# Designing an antibody Fv against a PknH-like domain

The target is the PknH-like extracellular domain-containing protein of Mycolicibacterium insubricum.

Target sequence: MAALLPSAAEAADVAHTGPLGAPRTYTTLPAAVAGPSSPACTTTLMVGGGYGNKQTDVRGEAMAEGIGDTPSTVDVAVVRFDDRAGAQTFLDSVTASWAECSGKMITFAGDTVNWVAGPPKMTYGVHTVTRAKEGGQGFGCARAISVHANLVVDVISCNSDRTIVGRRSAQLVSFVLNRI

Starting Fv, with heavy (HC) and light (LC) chains each numbered sequentially: VH: QVQLQQSDAELVKPGASVKISCKASGYTIIFDFIHWVKQKPEQGLEWIGYILPLRGITKYNEKFKGKATLTADKSSSTAYMQLNSLTSEDSAVYFCKMTLRSYWGQGTTLTVSS VL: DIVMTQSQKFMSTSLGNRVSVTCKASQNVGNYVAWFQQKPGQSPKTLIYSASTRNSGVPDRFTGSGSGTDFTLTINNVQSEDLAEYFCQQYYTTPKTFGGGTKLEIK

This is the structural model for those sequences.
């Protein structure tokens, strides 16, 4: 599974970012971020959102550019389930959650800066959702997810230009799928 | 409403370490970059590096690798910078900031004196 | 490292005048330039980013211009509260680097 993850150079080439720093790898999904105003919106925030306890293995990596005040970021994971049905159930649940979150403002307790979730869509054949930072002057992130057999490929990318993050995330998913 | 409150001024001896804090109020730091900047008296500004608390991603100015260590506590919305093996060259005001469009902390004065 | 040069360390002007602070990058940085204002005893504040975009809450009398290697911060109708030091910064490549600063004095 770790061999499916892009190198920093491969990720930068595929996503058309500037040079990315050395990946920070992980084998466990991050803890859910507490406190979003709508629980459904948790699935828009980060790679680990929407998983239960059915996954059997995780290999992921996170990278960022050295350039800019709010550099591009890339988070890529491959998550194994026992079978295809488990992986597909996860995808169906997350995309339903994205549909519920669509158009909603995402707020956190004690936070005066909000995010707005966009509608779920297909980008290059990959399920995607974008969120934009209120007052962030174009900053946004996109999560992209696909299933192949019992594997989930799960990507989020962020940039100061939210109009490109959907494409970037989908292209990284496709890169990993082509290696399976 | 968004404020970055830095820890108090420090007077320390050469060779010691110090940990400077930067606490956000009215804002959750988990999804943003926290940058650190050094300003020596009567001199310009130097960028130290950043941390993205969500995944603990850091980037350092090569000049500060080994000198500075950036960490964050997502649950308390607090970023930290530890400075090691202090010398008189480390005496400066240190600032945290979120982004170009966000707020700066008030600064923390570090004095390294024998 | 990219060197950002502010050739004038000090500038004097009168209320209501127009002043221009210049900054030159040692190589092409596109529009990845910011301008900061630092008043005595205070932390810096962002005035301009992306060479010409004003930060939220910054008065219209502050304008940024330039691209590539030559950048200018222009202050029109100078006010007493504009007494400060002004820094440019490139954030095109690592490490991010600042100009040496220009202190604006008001006669």
């Amino acid at each position: 599974m770790a061999a499916l993850l892009p190198s920093a150079a491969e990720a930068a080439d595929v996503a058309h970012t500037g040079p990315l720093g050395a990946p920070r790898t992980y084998t466990t999904l991050p803890a859910a971020v507490a406190g979003p105003s709508s629980p459904a919106c948790t699935t828009t925030l980060m790679v680990g959102g929407g998983y239960g306890n059915k996954q059997t293995d995780v290999r992921g990596e996170a990278m960022a550019e050295g350039i800019g005040d709010t550099p591009s970021t890339v988070d890529v994971a491959v998550v194994r389930f026992d079978d295809r049905a488990g992986a597909q159930t996860f995808l169906d649940s997350v995309t339903a959650s994205w549909a519920e979150c669509s158009g909603k403002m995402i707020t956190f307790a004690g936070d005066t800066v909000n995010w707005v979730a966009g509608p779920p869509k297909m980008t290059y054949g990959v399920h995607t959702v974008t969120r934009a930072k209120e007052g962030g002057q174009g900053f946004g992130c996109a999560r992209a997810i696909s299933v192949h057999a019992n594997l989930v490929v799960d990507v989020i990318s962020c940039n100061s230009d939210r109009t490109i993050v959907g494409r970037r995330s989908a292209q990284l998913v496709s890169f990993v799928l082509n290696r399976i | 409403q968004v404020q970055l409150q830095q820890s108090d001024a420090e007077l320390v001896k050469p060779g010691a370490s110090v940990k400077i804090s930067c606490k956000a109020s009215g804002y959750t730091i988990i999804f943003d970059f926290i940058h650190w900047v050094k300003q020596k008296p009567e001199q310009g500004l130097e960028w130290i590096g950043y941390i993205l608390p969500l995944r603990g991603i850091t980037k350092y100015n090569e000049k500060f690798k080994g000198k500075a260590t950036l960490t964050a506590d997502k649950s308390s919305s607090t970023a930290y910078m530890q400075l090691n093996s202090l010398t008189s060259e480390d005496s400066a005001v240190y600032f945290c900031k979120m982004t170009l469009r966000s707020y700066w902390g008030q600064g923390t004065t570090l004095t390294v004196s024998s | 490292d990219i060197v950002m040069t502010q050739s004038q360390k000090f500038m004097s002007t009168s209320l209501g005048n127009r002043v221009s602070v210049t900054c030159k990058a040692s190589q092409n940085v596109g529009n990845y330039v910011a301008w900061f204002q630092q008043k005595p005893g205070q932390s810096p504040k962002t005035l301009i980013y992306s060479a010409s975009t004003r930060n939220s809450g910054v008065p219209d009398r502050f304008t940024g211009s330039g691209s590539g290697t030559d950048f200018t911060l222009t202050i029109n109708n100078v006010q007493s509260e504009d007494l400060a030091e002004y820094f440019c910064q490139q954030y095109y490549t690592t490490p991010k680097t600042f100009g040496g600063g220009t202190k604006l004095e008001i006669k």

All structures and binding effects here are model predictions, so experiments might show something different.

## Trial 1

HC L54, in CDR-H2, rests against target M46. LC K96, in CDR-L3, forms a salt bridge with target D69 and hydrogen-bonds to the target's G68 backbone. What do HC L54R and LC K96G do to binding?

Result: They are predicted to impair it, so the starting design remains the reference. No reliable pose emerges to show which substitution is responsible.

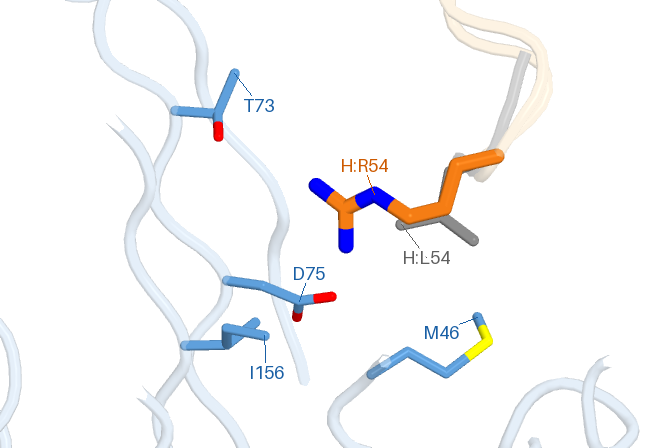
HC L54R, with the old side chain gray, the new one orange, and target M46, T73, D75 and I156 blue. In every panel, a dashed line is a polar contact in that particular model; the text counts only contacts that most of the models share.

## Trial 2

HC F31, in CDR-H1, lies against target V33 and F108. HC L100, in CDR-H3, touches target D69 and makes a backbone hydrogen bond to it. What happens with HC F31R and HC L100Y?

Result: Predicted binding gets weaker, and the reference stays. The new contacts are uncertain, though the added positive charge or the bulkier tyrosine may fit poorly.

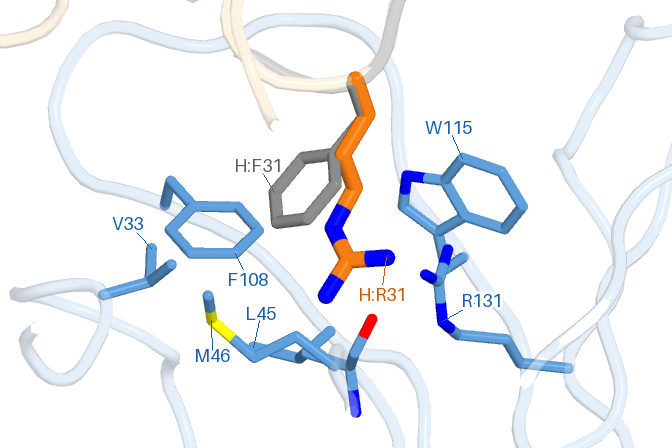
HC F31R, laid onto the reference pose, with target V33, F108 and R131.

## Trial 3

HC Y50, in CDR-H2, touches target P71 and hydrogen-bonds to the target's E65 backbone. What is the expected outcome of HC Y50F?

Result: Probably unchanged binding, and the substitution is not kept. The hydroxyl seems dispensable, although the variant cannot be placed reliably.

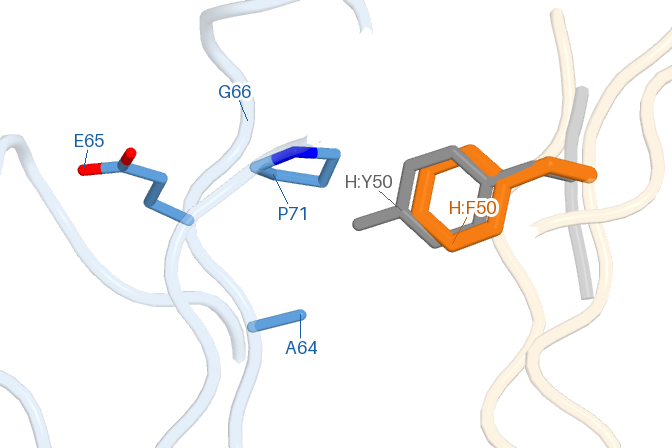
HC Y50F with target E65 and P71.

## Trial 4

HC D32, in CDR-H1, pairs with target K133, and the HC G56 backbone, in CDR-H2, hydrogen-bonds to target R24. Framework residue LC Y49 touches and hydrogen-bonds to target Q137. Do HC D32S, HC G56A and LC Y49T leave binding better or worse?

Result: Worse, by prediction, so none is kept. Losing the salt bridge or the tyrosine contact could explain it, but there is no dependable structure to check.

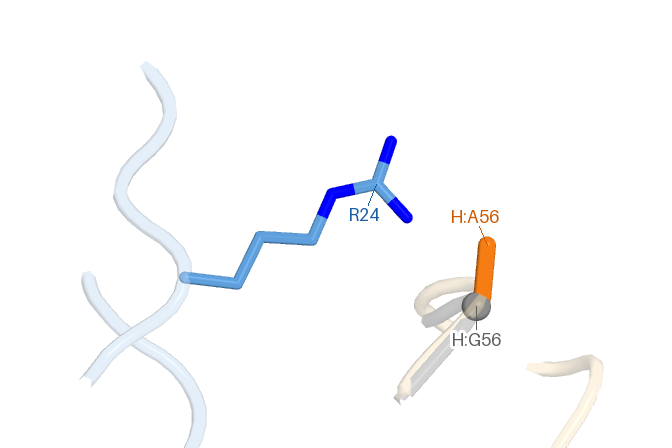
HC G56A with target R24.

## Trial 5

HC F31 contacts target V33 and F108, HC L100 contacts target D69, and LC K96 bonds to target G68 and D69. Do HC F31D, HC L100G and LC K96Y reduce affinity?

Result: No, predicted affinity rises greatly, and this becomes the reference. HC D31 forms a salt bridge with target R131 and touches target F139 and C141. HC G100 only grazes target D69. LC Y96 gives up the salt bridge but keeps the hydrogen bond, lying against target G68 and D69.

Elsewhere, HC T28 and I30 gain contact with target F108, while HC H35 and Y50 lose hydrogen bonds. Charge pairing with target R131 and a better fit around the target loop are plausible reasons, but no substitution can be credited alone.

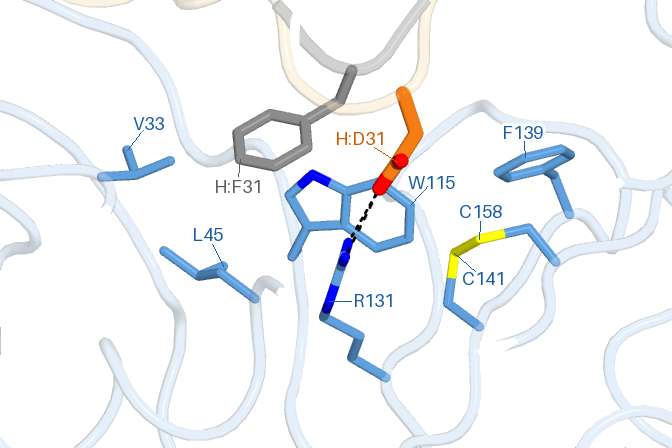
HC F31D with target V33, R131, F139 and C141.

## Trial 6

HC T28, in CDR-H1, touches target F108 and hydrogen-bonds to target D111 through both side chain and backbone. The HC R55 backbone bonds to target R24, which HC G56 skims. What do HC T28G, R55S and G56Y do to binding?

Result: They severely impair modelled binding and are dropped. The backbone bonds survive, but HC G28 loses threonine's side-chain contacts and HC Y56 hardly reaches target R24. The pose shifts, and LC Y49 loses its bond to target Q137. These losses may add up.

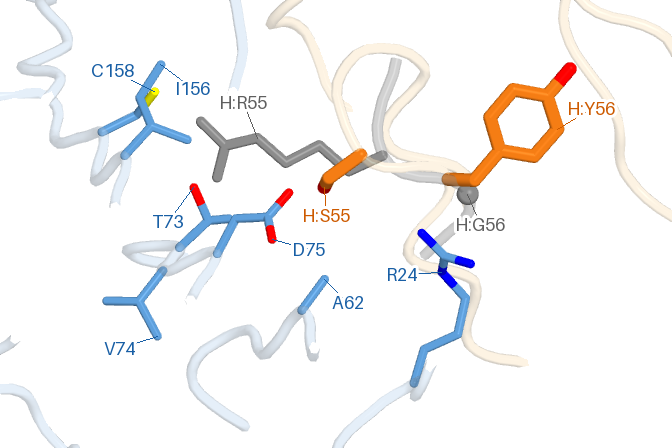
HC R55S and G56Y with target R24, A62 and D75.

## Trial 7

HC I57, in CDR-H2, covers target strand residues A62, M63 and A64. In CDR-H3, HC T99 touches target D69 and HC R101 brushes target G136. What happens with HC I57L, T99S and R101D?

Result: Computed binding weakens, so the reference stands. HC L57 loses target A64, HC S99 touches target D69 and T70, and HC D101 grazes target G135. HC F33 and Y50 gain contacts, but LC Y32 and Y92 lose theirs around target I67 and G68, which may outweigh the gains.

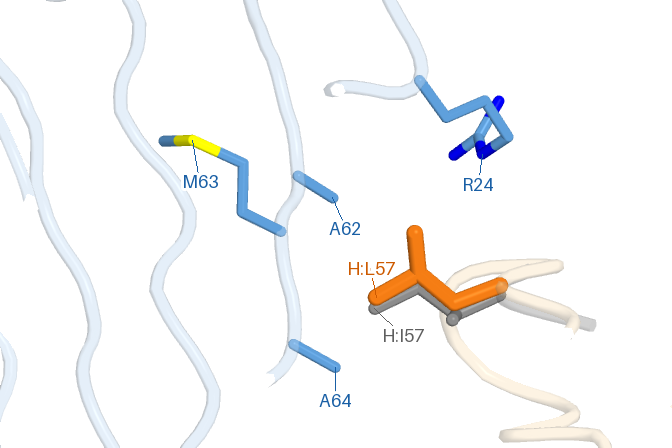
HC I57L with target A62, M63 and A64.

## Trial 8

HC Y27, in CDR-H1, hydrogen-bonds to target K133 and, through its backbone, to target D111. LC Y91, in CDR-L3, lies against target G68 and D69, sharing a backbone bond with the former. What is the expected outcome of HC Y27P and LC Y91M?

Result: Probably greatly diminished binding, and neither is kept. The pose is uncertain, but proline restricts the backbone and lacks an amide hydrogen, so it could disturb CDR-H1.

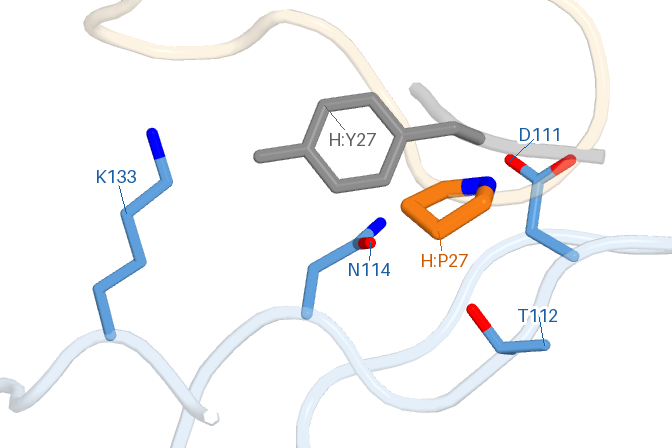
HC Y27P, laid onto the reference pose, with target D111 and K133.

## Trial 9

HC G26, in CDR-H1, lightly touches target G110, D111 and T112. LC T93, in CDR-L3, just reaches target G66. Do HC G26L and LC T93I leave binding better or worse?

Result: Neither; predicted binding looks about equal, and the reference stays. HC L26 rests on target T112 and makes backbone hydrogen bonds to it, while LC I93 remains peripheral. The added contacts bring no evident benefit.

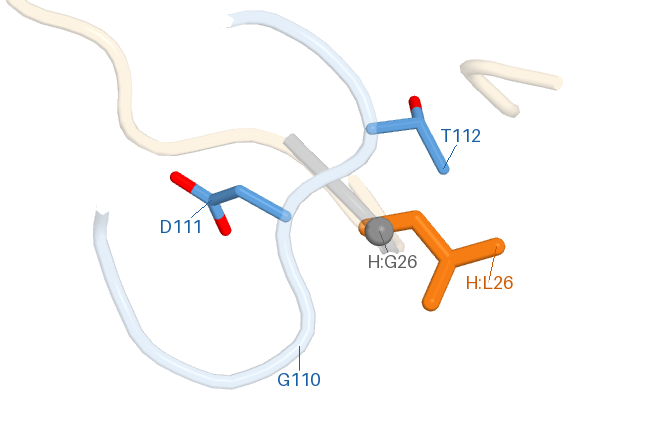
HC G26L with target G110, D111 and T112.

## Trial 10

In CDR-H1, HC T28 contacts target F108 and D111, and HC I30 nestles among target V33, F108 and W115. HC H35 touches target D69 and hydrogen-bonds to its backbone. Do HC T28Y, I30W and H35F reduce affinity?

Result: Yes, predicted affinity falls sharply, and all are discarded. No trustworthy pose is available. Larger rings may crowd the interface, and phenylalanine cannot replace histidine's hydrogen bonding.

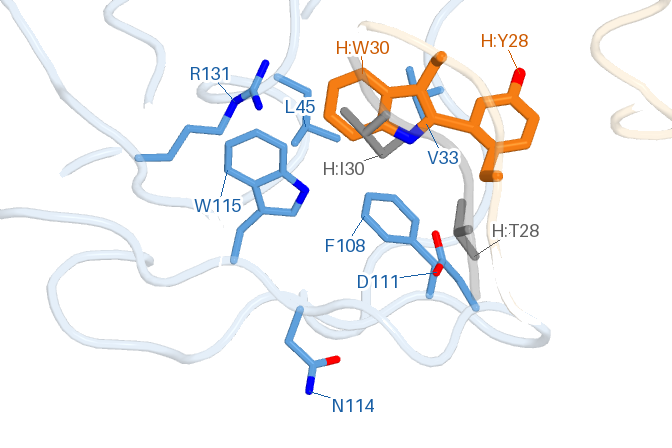
HC I30W and T28Y with target V33, F108, D111 and W115.

## Trial 11

HC Y27 hydrogen-bonds to target D111 and K133. What does HC Y27K alone do to binding?

Result: It is predicted to impair binding, so tyrosine stays. HC K27 touches target V113 but loses the hydrogen bonds and sits near target K133. Replacing a favorable polar contact with charge repulsion is the likely cause.

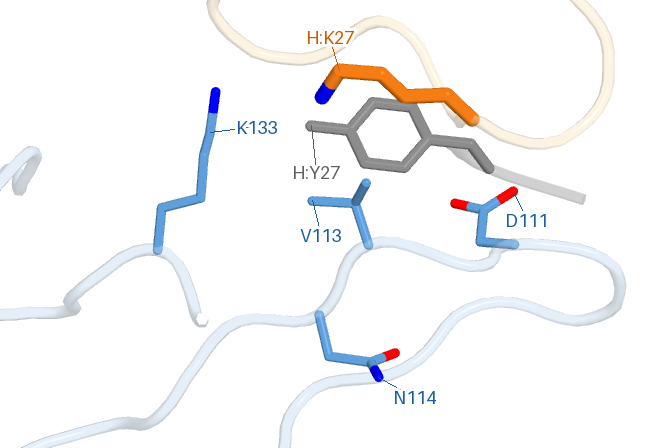
HC Y27K with target D111, V113 and K133.

## Trial 12

HC Y27 bonds to target D111 and K133, and HC I57 covers target A62 through A64. LC Y32, in CDR-L1, leans on target I67 and G68. What happens with HC Y27R, HC I57R and LC Y32K?

Result: Modelled binding gets much weaker, and the reference holds. The contacts cannot be assigned, but repulsion from target K133 and charges placed on nonpolar surfaces may both contribute.

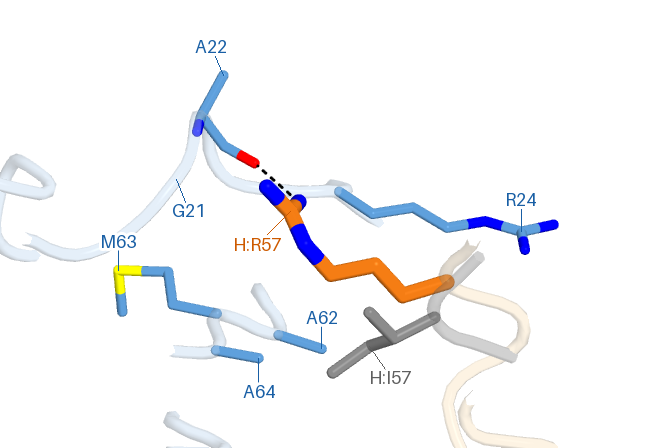
HC I57R with target R24, A62, M63 and A64.

## Trial 13

HC T99 touches target D69, while LC Y91 lies against target G68 and D69. What is the expected outcome of HC T99S and LC Y91F?

Result: Probably improved binding, and this becomes the reference. HC S99 contacts target T70, and LC F91 preserves tyrosine's packing and its backbone bond to target G68. The pose shifts, costing LC Y92 a backbone bond and LC Y96 its contact with target D69. The contacts do not clearly explain the gain.

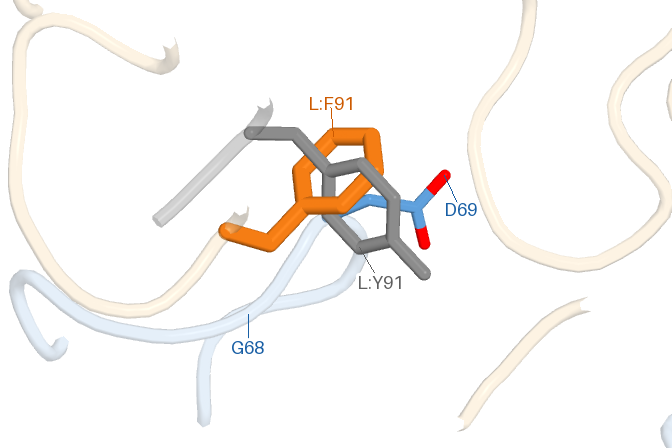
LC Y91F with target G68 and D69.

## Trial 14

HC G56 makes only glancing contact with target R24. Does HC G56E leave binding better or worse than the reference?

Result: Much better, by prediction, and it is kept. HC E56 lies along target R24 and forms a salt bridge with it. That pairing likely drives the gain, even though HC R55 now sits near the like-charged target R131.

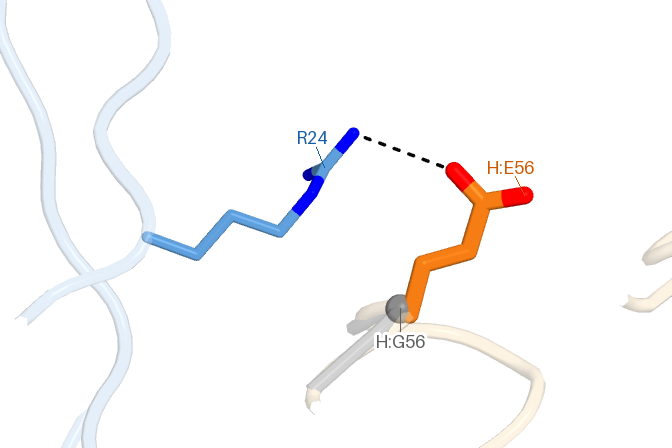
HC G56E with target R24.

## What this target wants from a binder

The best design comes from trial 14 and is predicted to bind far better than the start. It carries HC F31D, G56E, T99S and L100G, with LC Y91F and K96Y.

Final sequence: VH: QVQLQQSDAELVKPGASVKISCKASGYTIIDDFIHWVKQKPEQGLEWIGYILPLREITKYNEKFKGKATLTADKSSSTAYMQLNSLTSEDSAVYFCKMSGRSYWGQGTTLTVSS VL: DIVMTQSQKFMSTSLGNRVSVTCKASQNVGNYVAWFQQKPGQSPKTLIYSASTRNSGVPDRFTGSGSGTDFTLTINNVQSEDLAEYFCQQFYTTPYTFGGGTKLEIK

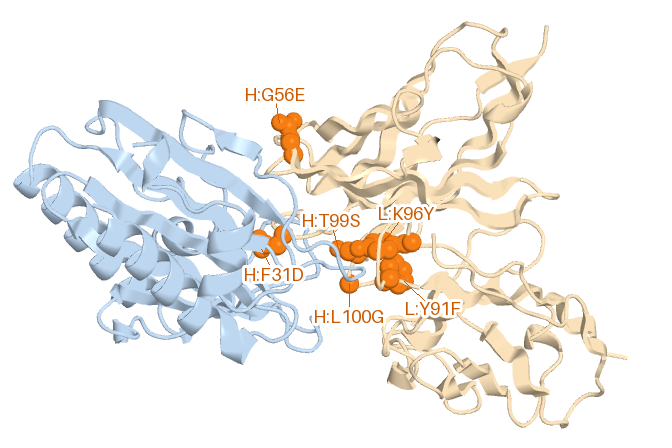
The final complex, with the target pale blue, the binder pale orange, and side chains that differ from the start as orange spheres.

The predictions favor acidic side chains facing the target's basic strand residues: HC E56 with target R24, HC D31 with target R131, and HC D32 with target K133. Only the first is tested in isolation. In the other direction, HC R55 and K97 pair with target D75 and D69 in the final model.

Around the target loop from I67 to P71, the favored design places aromatic rings at LC 32, 91, 92 and 96 and HC 33 and 50, a hydrogen-bonding histidine at HC 35, and small residues at HC 99 and 100. It keeps HC Y27 and T28 for hydrogen bonds, and HC I30, L54 and I57 for nonpolar packing.

The predictions argue most directly against positive charge at HC 27, beside target K133. Proline there, large rings at HC 28 and 30, and arginine at HC 31, 54 or 57 also look best avoided, though that evidence comes only from combined substitutions.